# Editing a minibinder against a PLAT domain-containing protein

The target is a PLAT domain-containing protein from Euteleostomi, possibly a single domain of it: MPSYTVTVATGSQWFAGTDDYVYLSLQGTAGCSERHLLDKPFYNDFERGAIDSYDVTVEEDLGEIQLIIIEKRKYWYQDDWYLRYITVKMPTGDYLEFPCYSWITDEKEIVLRDGRGESHKKPYFLQNILNS

The starting binder has 88 residues: GINARLFLDLTKNLDVDPEKRKEFMEKYKEKYEKELKEAGAIFELDEDGEATLDYETDIKSEEDYENLLGFIRFYEKTIEEYEEFKKQ

Co-folded model of the target and the binder:
């Protein structure tokens, strides 16, 4: 069964982490994964500044991953999460990076696209403050 | 760089029911106190459920600014969290 290694980078600013449940699915050229809970036993997932890796095993090869769908579900009260990026190591060993660099503040599905050929864009407001 | 200080009355915009407010602020303390302490913030909660937060930082880098924005978001979420808490 093919395995994809998903690495999730949480923001380093205060309160960037979340205690909420985070689900992920992979959408590839040849198929889509089921919705997968990203959780490690005896571990505080998505702490501030963390880089967490998860194995996503699927029954059939998905081909090259084009989209990642992220869904955060509240555990207690809504706990906002700053997601920097997600990388996917495919069974072939190739790596893909899916940038986000945004606060995830609700339970709506967030679609991340492959960042190859695209530049990561910091929020305009932050750039203007730092340049002042 | 600039010096930024946030002194926030966390309970000023919550309703006047002190028992409900106190219950919320005790859970709030349990959830956030560790990270607030790590950030160097001073969190105080009195027996009536009134709470304040005092956070001060110099802004010298993008990271410092992002940390300040995190505190602002944290404060803005308090009202939303309280409204959700009241539904329970």
């Amino acid at each position: 069964m093919p395995s994809y290694t998903v690495t999730v980078a949480t923001g380093s600013q205060w309160f960037a982490g979340t205690d909420d449940y985070v689900y992920l699915s992979l959408q590839g050229t040849a198929g889509c994964s089921e919705r997968h809970l990203l959780d490690k036993p005896f571990y505080n997932d998505f702490e501030r500044g963390a880089i967490d890796s998860y194995d996503v095993t699927v029954e059939e090869d998905l081909g090259e991953i084009q989209l990642i769908i992220i869904e955060k579900r509240k555990y207690w009260y809504q706990d906002d999460w700053y997601l920097r990026y997600i990388t996917v190591k495919m069974p072939t060993g190739d790596y893909l990076e899916f940038p986000c660099y945004s606060w995830i503040t609700d339970e709506k599905e967030i679609v991340l696209r492959d960042g190859r050929g695209e530049s990561h864009k910091k929020p305009y407001f932050l750039q203007n403050i730092l340049n002042s | 760089g600039i010096n930024a200080r946030l002194f926030l009355d966390l309970t000023k915009n919550l309703d006047v029911d002190p028992e409900k407010r106190k219950e919320f602020m005790e859970k709030y303390k349990e959830k956030y106190e560790k990270e607030l302490k790590e950030a160097g913030a001073i969190f105080e909660l009195d027996e009536d459920g009134e709470a304040t937060l005092d956070y001060e930082t110099d802004i010298k880098s993008e990271e410092d600014y992002e940390n300040l924005l995190g505190f602002i978001r944290f404060y803005e979420k308090t009202i939303e969290e309280y409204e959700e808490f009241k539904k329970q």

The site lies mostly on target loops, where aromatic W14, F15, W76 and Y77 sit among charged D19, R48, D79 and D80. Nearby, a target strand carries W103 and a helix carries Y124 and F125. The binder meets this surface with helices 1 and 2.

All structures and binding outcomes here are computed, and none has been tested by experiment. Each mutant is made from and compared with the reference, the best design so far. Edits always name binder residues.

## F71→Q

Carrying F71→Q, the binder is predicted to bind less well than the reference. In helix 2, F71 rests against target W14 and F15. Glutamine replaces its ring with a polar amide, probably a poorer partner for those aromatics. The mutant cannot be placed reliably on the target, so its contacts are unknown.

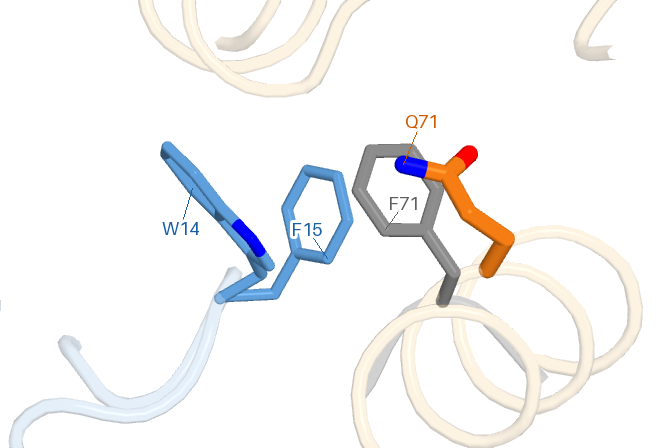
F71→Q beside target W14 and F15, with the old side chain gray, the new one orange and target residues blue. Here and below, any dashes link polar atoms that lie close in one sampled model; some don't hold up in repeat predictions, and the text doesn't count them.

## N67→E

Here N67→E lowers predicted binding. N67, in helix 2, lies against target Q13 and W14 and hydrogen-bonds to the W14 backbone. Glutamate is longer, charged and unable to donate a side-chain hydrogen bond. Any of these could matter, but there is no dependable bound structure to inspect.

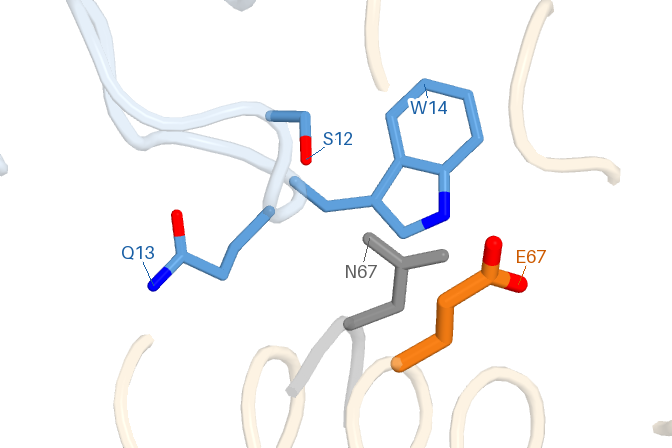
N67→E with target S12, Q13 and W14.

## K31→E

If we introduce K31→E, the prediction is looser binding. From helix 1, K31 forms salt bridges with target D19 and D79. Reversing its charge plausibly turns attraction into repulsion, although the mutant's position on the target is uncertain.

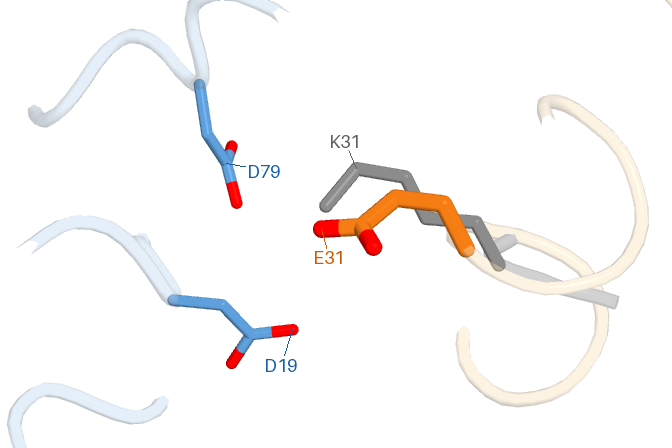
K31→E with target D19 and D79.

## A39→K

The A39→K mutant is predicted to bind less tightly than the reference. The methyl group of A39, in helix 1, sits against target W14. A long, charged lysine may not fit there, though no convincing arrangement of the complex emerges to confirm this.

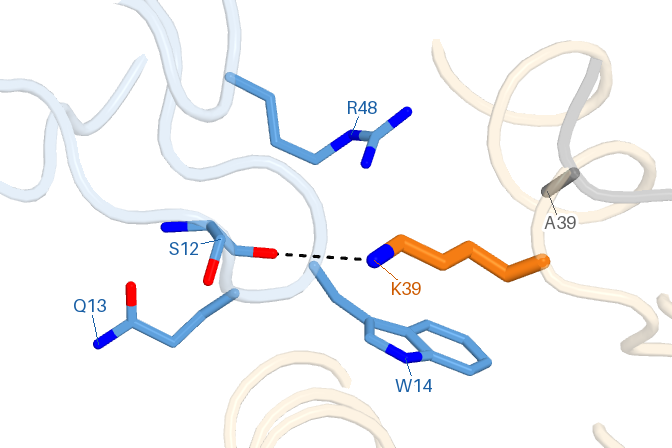
A39→K with target S12, Q13, W14 and R48.

## F74→Y

With F74→Y, the modelled association seems to hold. Either ring at this helix 2 position meets target F15. Elsewhere, binder Y28 gains contact with target Y77, and binder K31 settles against target D79. These additions bring no clear benefit, and the starting design remains the reference.

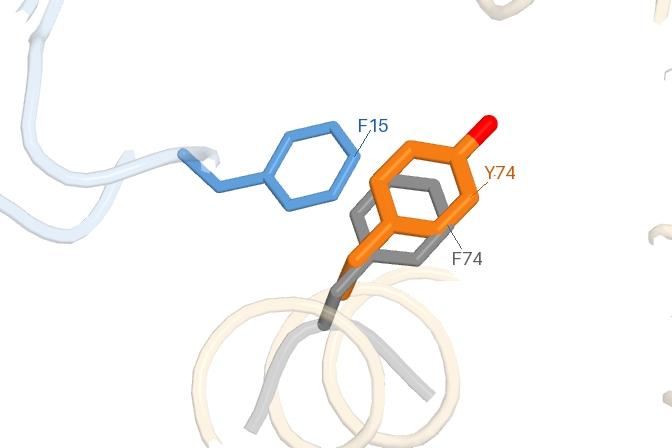
F74→Y with target F15.

## L36→F

Following L36→F, the complex is predicted to be more stable. Both side chains reach target F15 from helix 1, but phenylalanine offers a broader, aromatic surface that may fit better. Binder Y28 also gains contact with target Y77, though it did so in the previous mutant without benefit. This mutant becomes the reference.

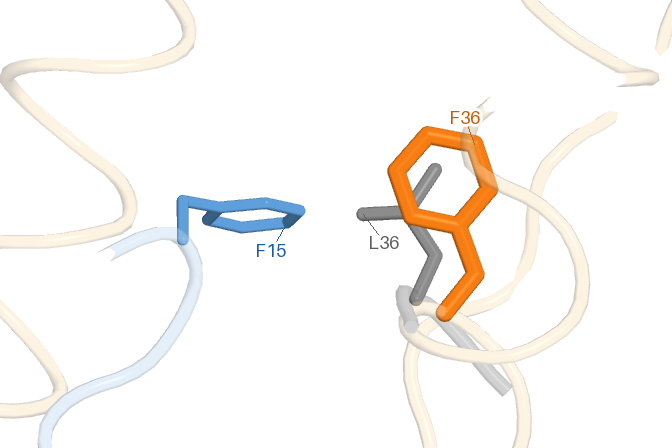
L36→F with target F15.

## Y28→L/G70→N/F71→W/R73→H

Carrying Y28→L/G70→N/F71→W/R73→H, the binder improves on the reference in predicted binding. In helix 1, Y28 leans on target Y77, whereas L28 only grazes W76 and Y77. In helix 2, N70, like the glycine before it, skims target W14, F15 and W103, and now Q13 too. W71 presents a larger ring to target W14 and F15. H73 trades arginine's salt bridge with target D80 and contact with W103 for packing against Y124 and F125.

Elsewhere, binder F24 reaches target W76 and binder E81 forms a salt bridge with target K74, while binder N67 loses its hydrogen bond to the target backbone. No single edit can be credited, and all four join F36 in the new reference.

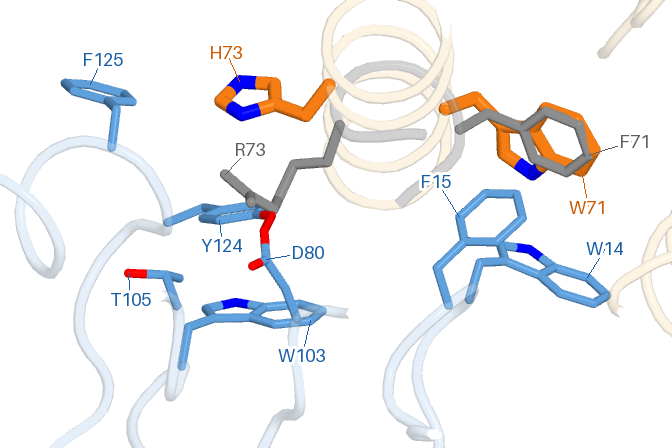
R73→H and F71→W with target residues including W14, F15, D80, W103, Y124 and F125.

## E35→N

Here E35→N lowers predicted binding. E35, in helix 1, lies across target W14 and F15, hydrogen-bonds to the F15 backbone and forms a salt bridge with R48. Asparagine retains only the W14 contact, suggesting that both reach and charge matter. Binder H73 also loses contact with target F125.

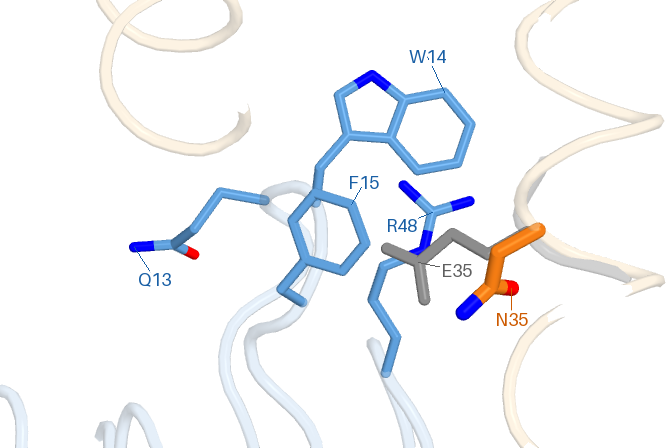
E35→N with target Q13, W14, F15 and R48.

## K31→G

If we introduce K31→G, looser binding is expected. In this reference, K31 pairs with target D19 and D79 and also lies along W76 and Y77. Glycine leaves only a faint contact with D19. Binder H73 gains a hydrogen bond to target D80 and leaves F125. Since glycine adds no opposing charge, the lysine's own interactions appear valuable.

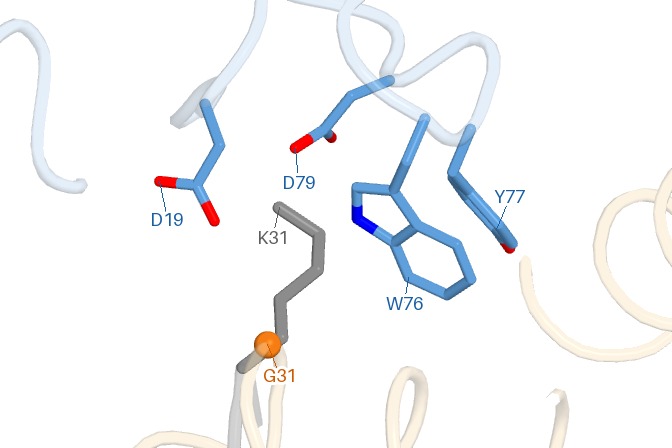
K31→G with target D19, W76, Y77 and D79.

## T78→I

The T78→I mutant is predicted to bind about as tightly as the reference. T78, in helix 2, only brushes target Y77, and isoleucine finds no consistent partner. Hydrogen bonds appear from binder Y32 to target Y77 and from binder K77 to the target Q78 backbone. Meanwhile, binder F24 loses target Y77 and binder E81 loses target K74. These changes may offset one another, and the edit is not kept.

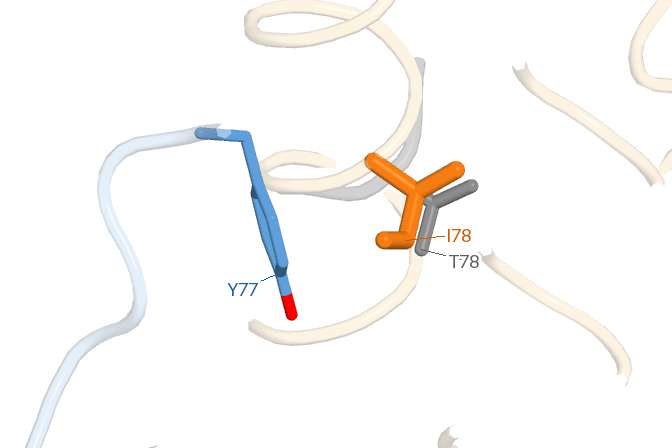
T78→I with target Y77.

## A39→G

With A39→G, the modelled association seems to deteriorate. Without its methyl group, position 39 scarcely reaches target W14. The binder shifts, its W71 losing target W14 and its H73 losing target F125. Glycine may also loosen the helix. Together with A39→K, this suggests a snug spot suited to alanine.

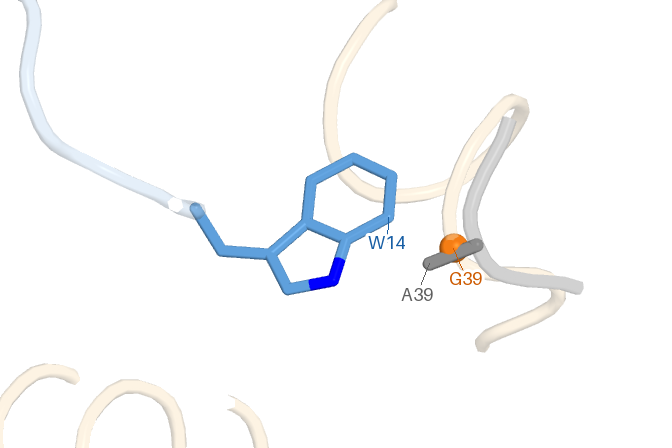
A39→G with target W14.

## E81→L

Following E81→L, the complex is predicted to be less stable. From helix 2, E81 forms a salt bridge with target K74, touches Y77 and Q78, and hydrogen-bonds to the Q78 backbone. Nonpolar leucine keeps only the Y77 contact. Binder F24 and H73 also lose target Y77 and F125, respectively. Binder E84 picks up target K74 and binder Y32 hydrogen-bonds to target Y77, apparently without making up the loss.

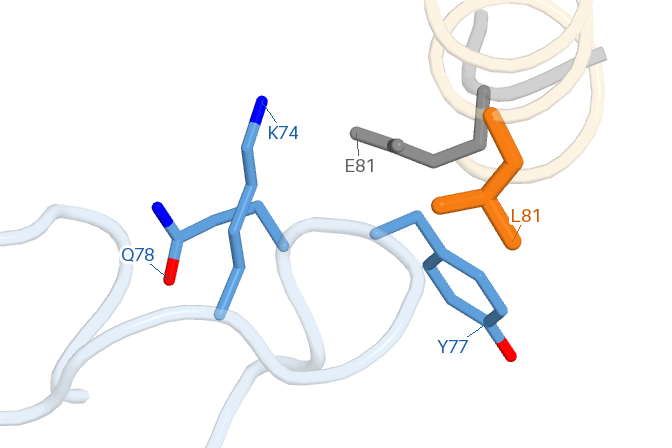
E81→L with target K74, Y77 and Q78.

## N67→F

Carrying N67→F, the binder has poorer predicted binding than the reference. N67 now rests against target W14, and phenylalanine meets both Q13 and W14, so the contacts do not explain the decline. As glutamate also fares worse, a compact, neutral amide may suit this position.

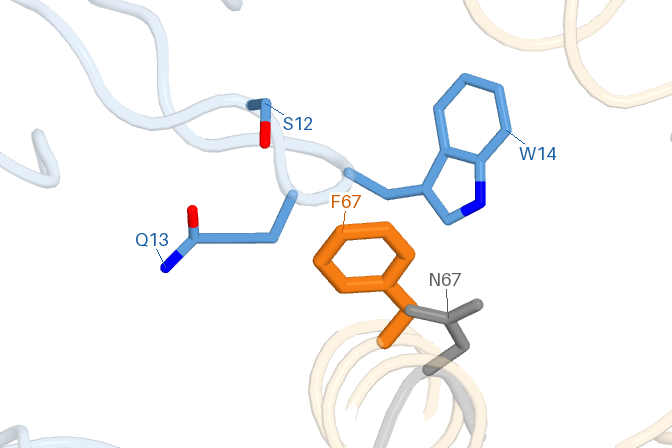
N67→F with target S12, Q13 and W14.

## F36→Y

Here F36→Y lowers computed binding. F36 makes only glancing contact with target F15 in this reference, and tyrosine has no lasting target contact. Binder H73 also loses target F125. The added hydroxyl may be awkward in a nonpolar setting.

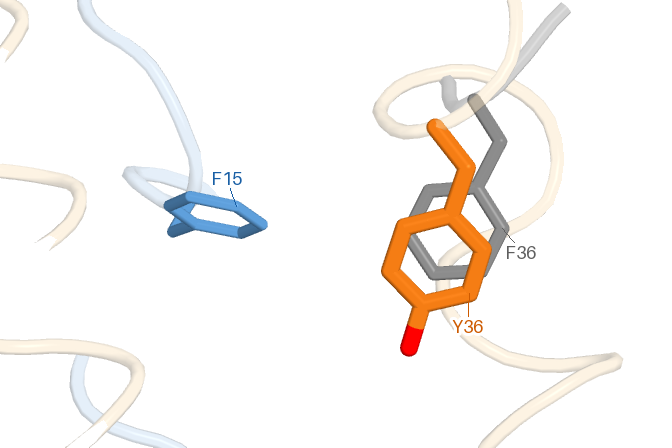
F36→Y with target F15.

## F74→Y in the edited background

If we introduce F74→Y now, the prediction is looser binding. The ring still meets target F15, while binder K77 gains a hydrogen bond to the target Q78 backbone and binder H73 loses target F125. The same edit is neutral in the starting design, so tolerance for the hydroxyl seems to depend on the surrounding binder residues.

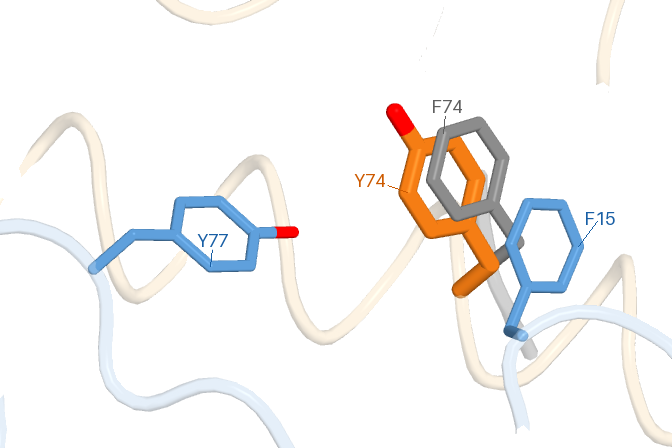
F74→Y with target F15 and Y77.

## K27→I

The K27→I mutant is predicted to bind far less tightly than the reference. Both side chains lie against target W76 from helix 1. Binder H73 loses target F125 but gains hydrogen bonds to D80 and Y124. These contacts do not account for so large a drop. Possibly a flexible, positive lysine suits the tryptophan ring better than a branched isoleucine does.

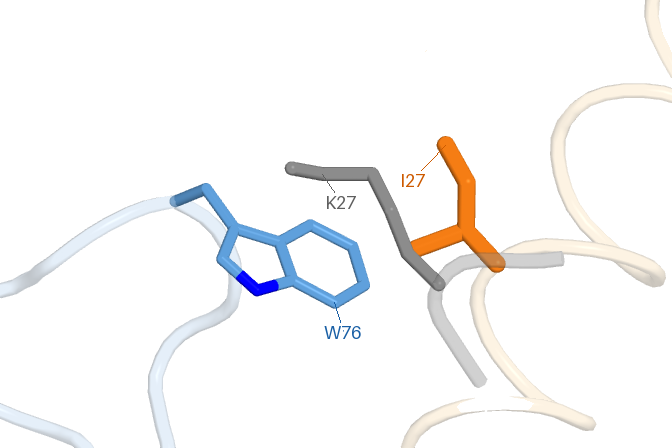
K27→I with target W76.

## E35→Y

With E35→Y, the modelled association seems to deteriorate sharply. Tyrosine merely grazes target W14 and R48, giving up glutamate's close packing, its hydrogen bond to the F15 backbone and its salt bridge with R48. Even beside aromatic target residues, a ring appears to be a poor substitute for this carboxylate.

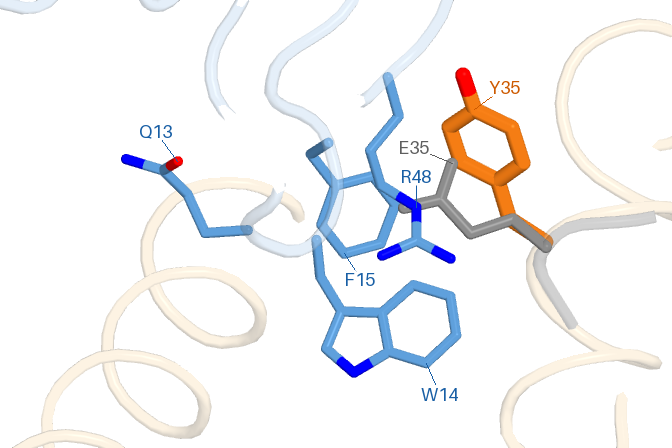
E35→Y with target Q13, W14, F15 and R48.

## E35→W/E38→Y/F74→L/T78→M

Following E35→W/E38→Y/F74→L/T78→M, the complex is predicted to be far less stable. E35 and its helix 1 neighbour E38 both touch target W14 and pair with R48. The edits remove those charges, take away the F74 ring beside target F15, and lengthen a side chain near target Y77. Losing the salt bridges is a plausible cause, but with simultaneous edits and no trustworthy bound structure, blame cannot be assigned.

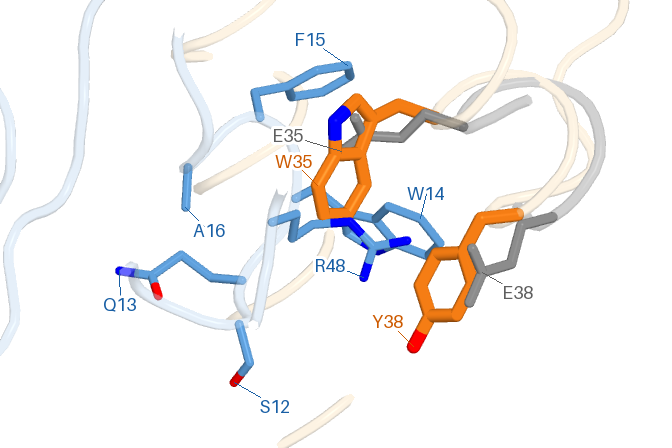
E35→W and E38→Y, laid onto the reference's pose, with target S12, Q13, W14, F15, A16 and R48.

## T78→S

Carrying T78→S, the binder is greatly improved in predicted binding over the reference. Serine, like threonine, hardly meets target Y77. The gains lie elsewhere: binder Y55, in strand 3, hydrogen-bonds to target W14, and binder N70 bonds to that residue's backbone. Removing a methyl group may let the binder settle differently, though the local contacts do not show how. The edit is kept.

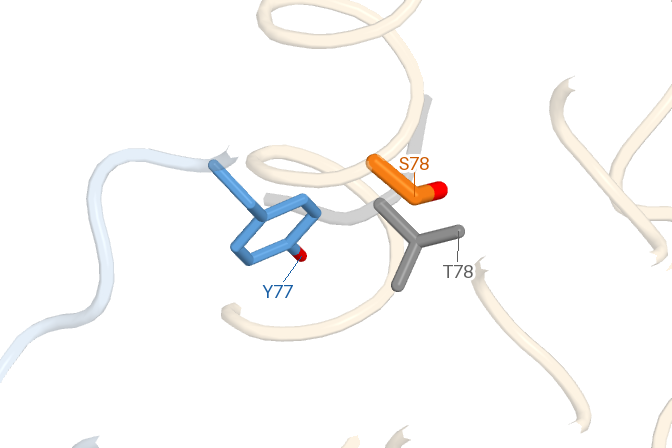
T78→S with target Y77.

## The final design

The best design carries Y28→L/L36→F/G70→N/F71→W/R73→H/T78→S and is predicted to bind far better than the start, with a confidently modelled interface.

Its sequence is: GINARLFLDLTKNLDVDPEKRKEFMEKLKEKYEKEFKEAGAIFELDEDGEATLDYETDIKSEEDYENLLNWIHFYEKSIEEYEEFKKQ

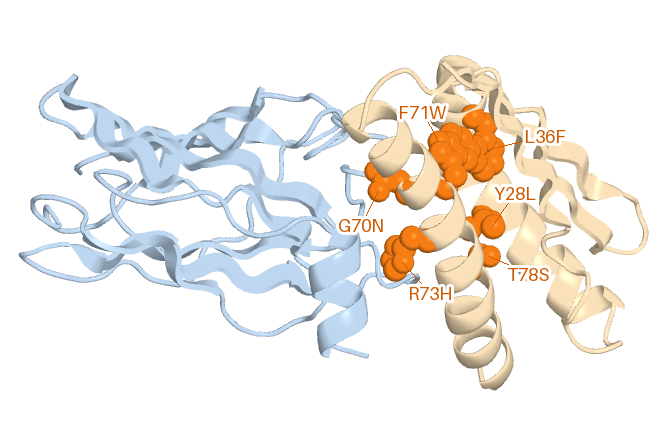
The final complex, with the target pale blue, the binder pale orange and side chains that differ from the start as orange spheres.

## What this target wants from a binder

Around target W14 and F15, the predictions favor aromatic packing from binder F36, W71 and F74, with a small alanine at 39 and a compact asparagine at 67. Binder Y55 and N70 add hydrogen bonds there once position 78 is serine. In the final model, binder L28 meets target Y77, and binder H73 hydrogen-bonds to target D80, Y124 and N128. The support for binder L28, N70, W71 and H73 applies only to the group.

The predictions also favor long, charged side chains that lie along target rings while reaching an opposite charge: binder K31 to target D19 and D79, binder E35 to target R48, and binder E81 to target K74. Binder E38 does likewise with target R48 but is not tested alone. Beside target W76, lysine is strongly preferred to isoleucine at binder position 27.

On the binder, the predictions argue against removing the charges at 27, 31, 35 or 81, putting lysine or glycine at 39, enlarging 67, or using tyrosine at 36 or 74 in the edited background.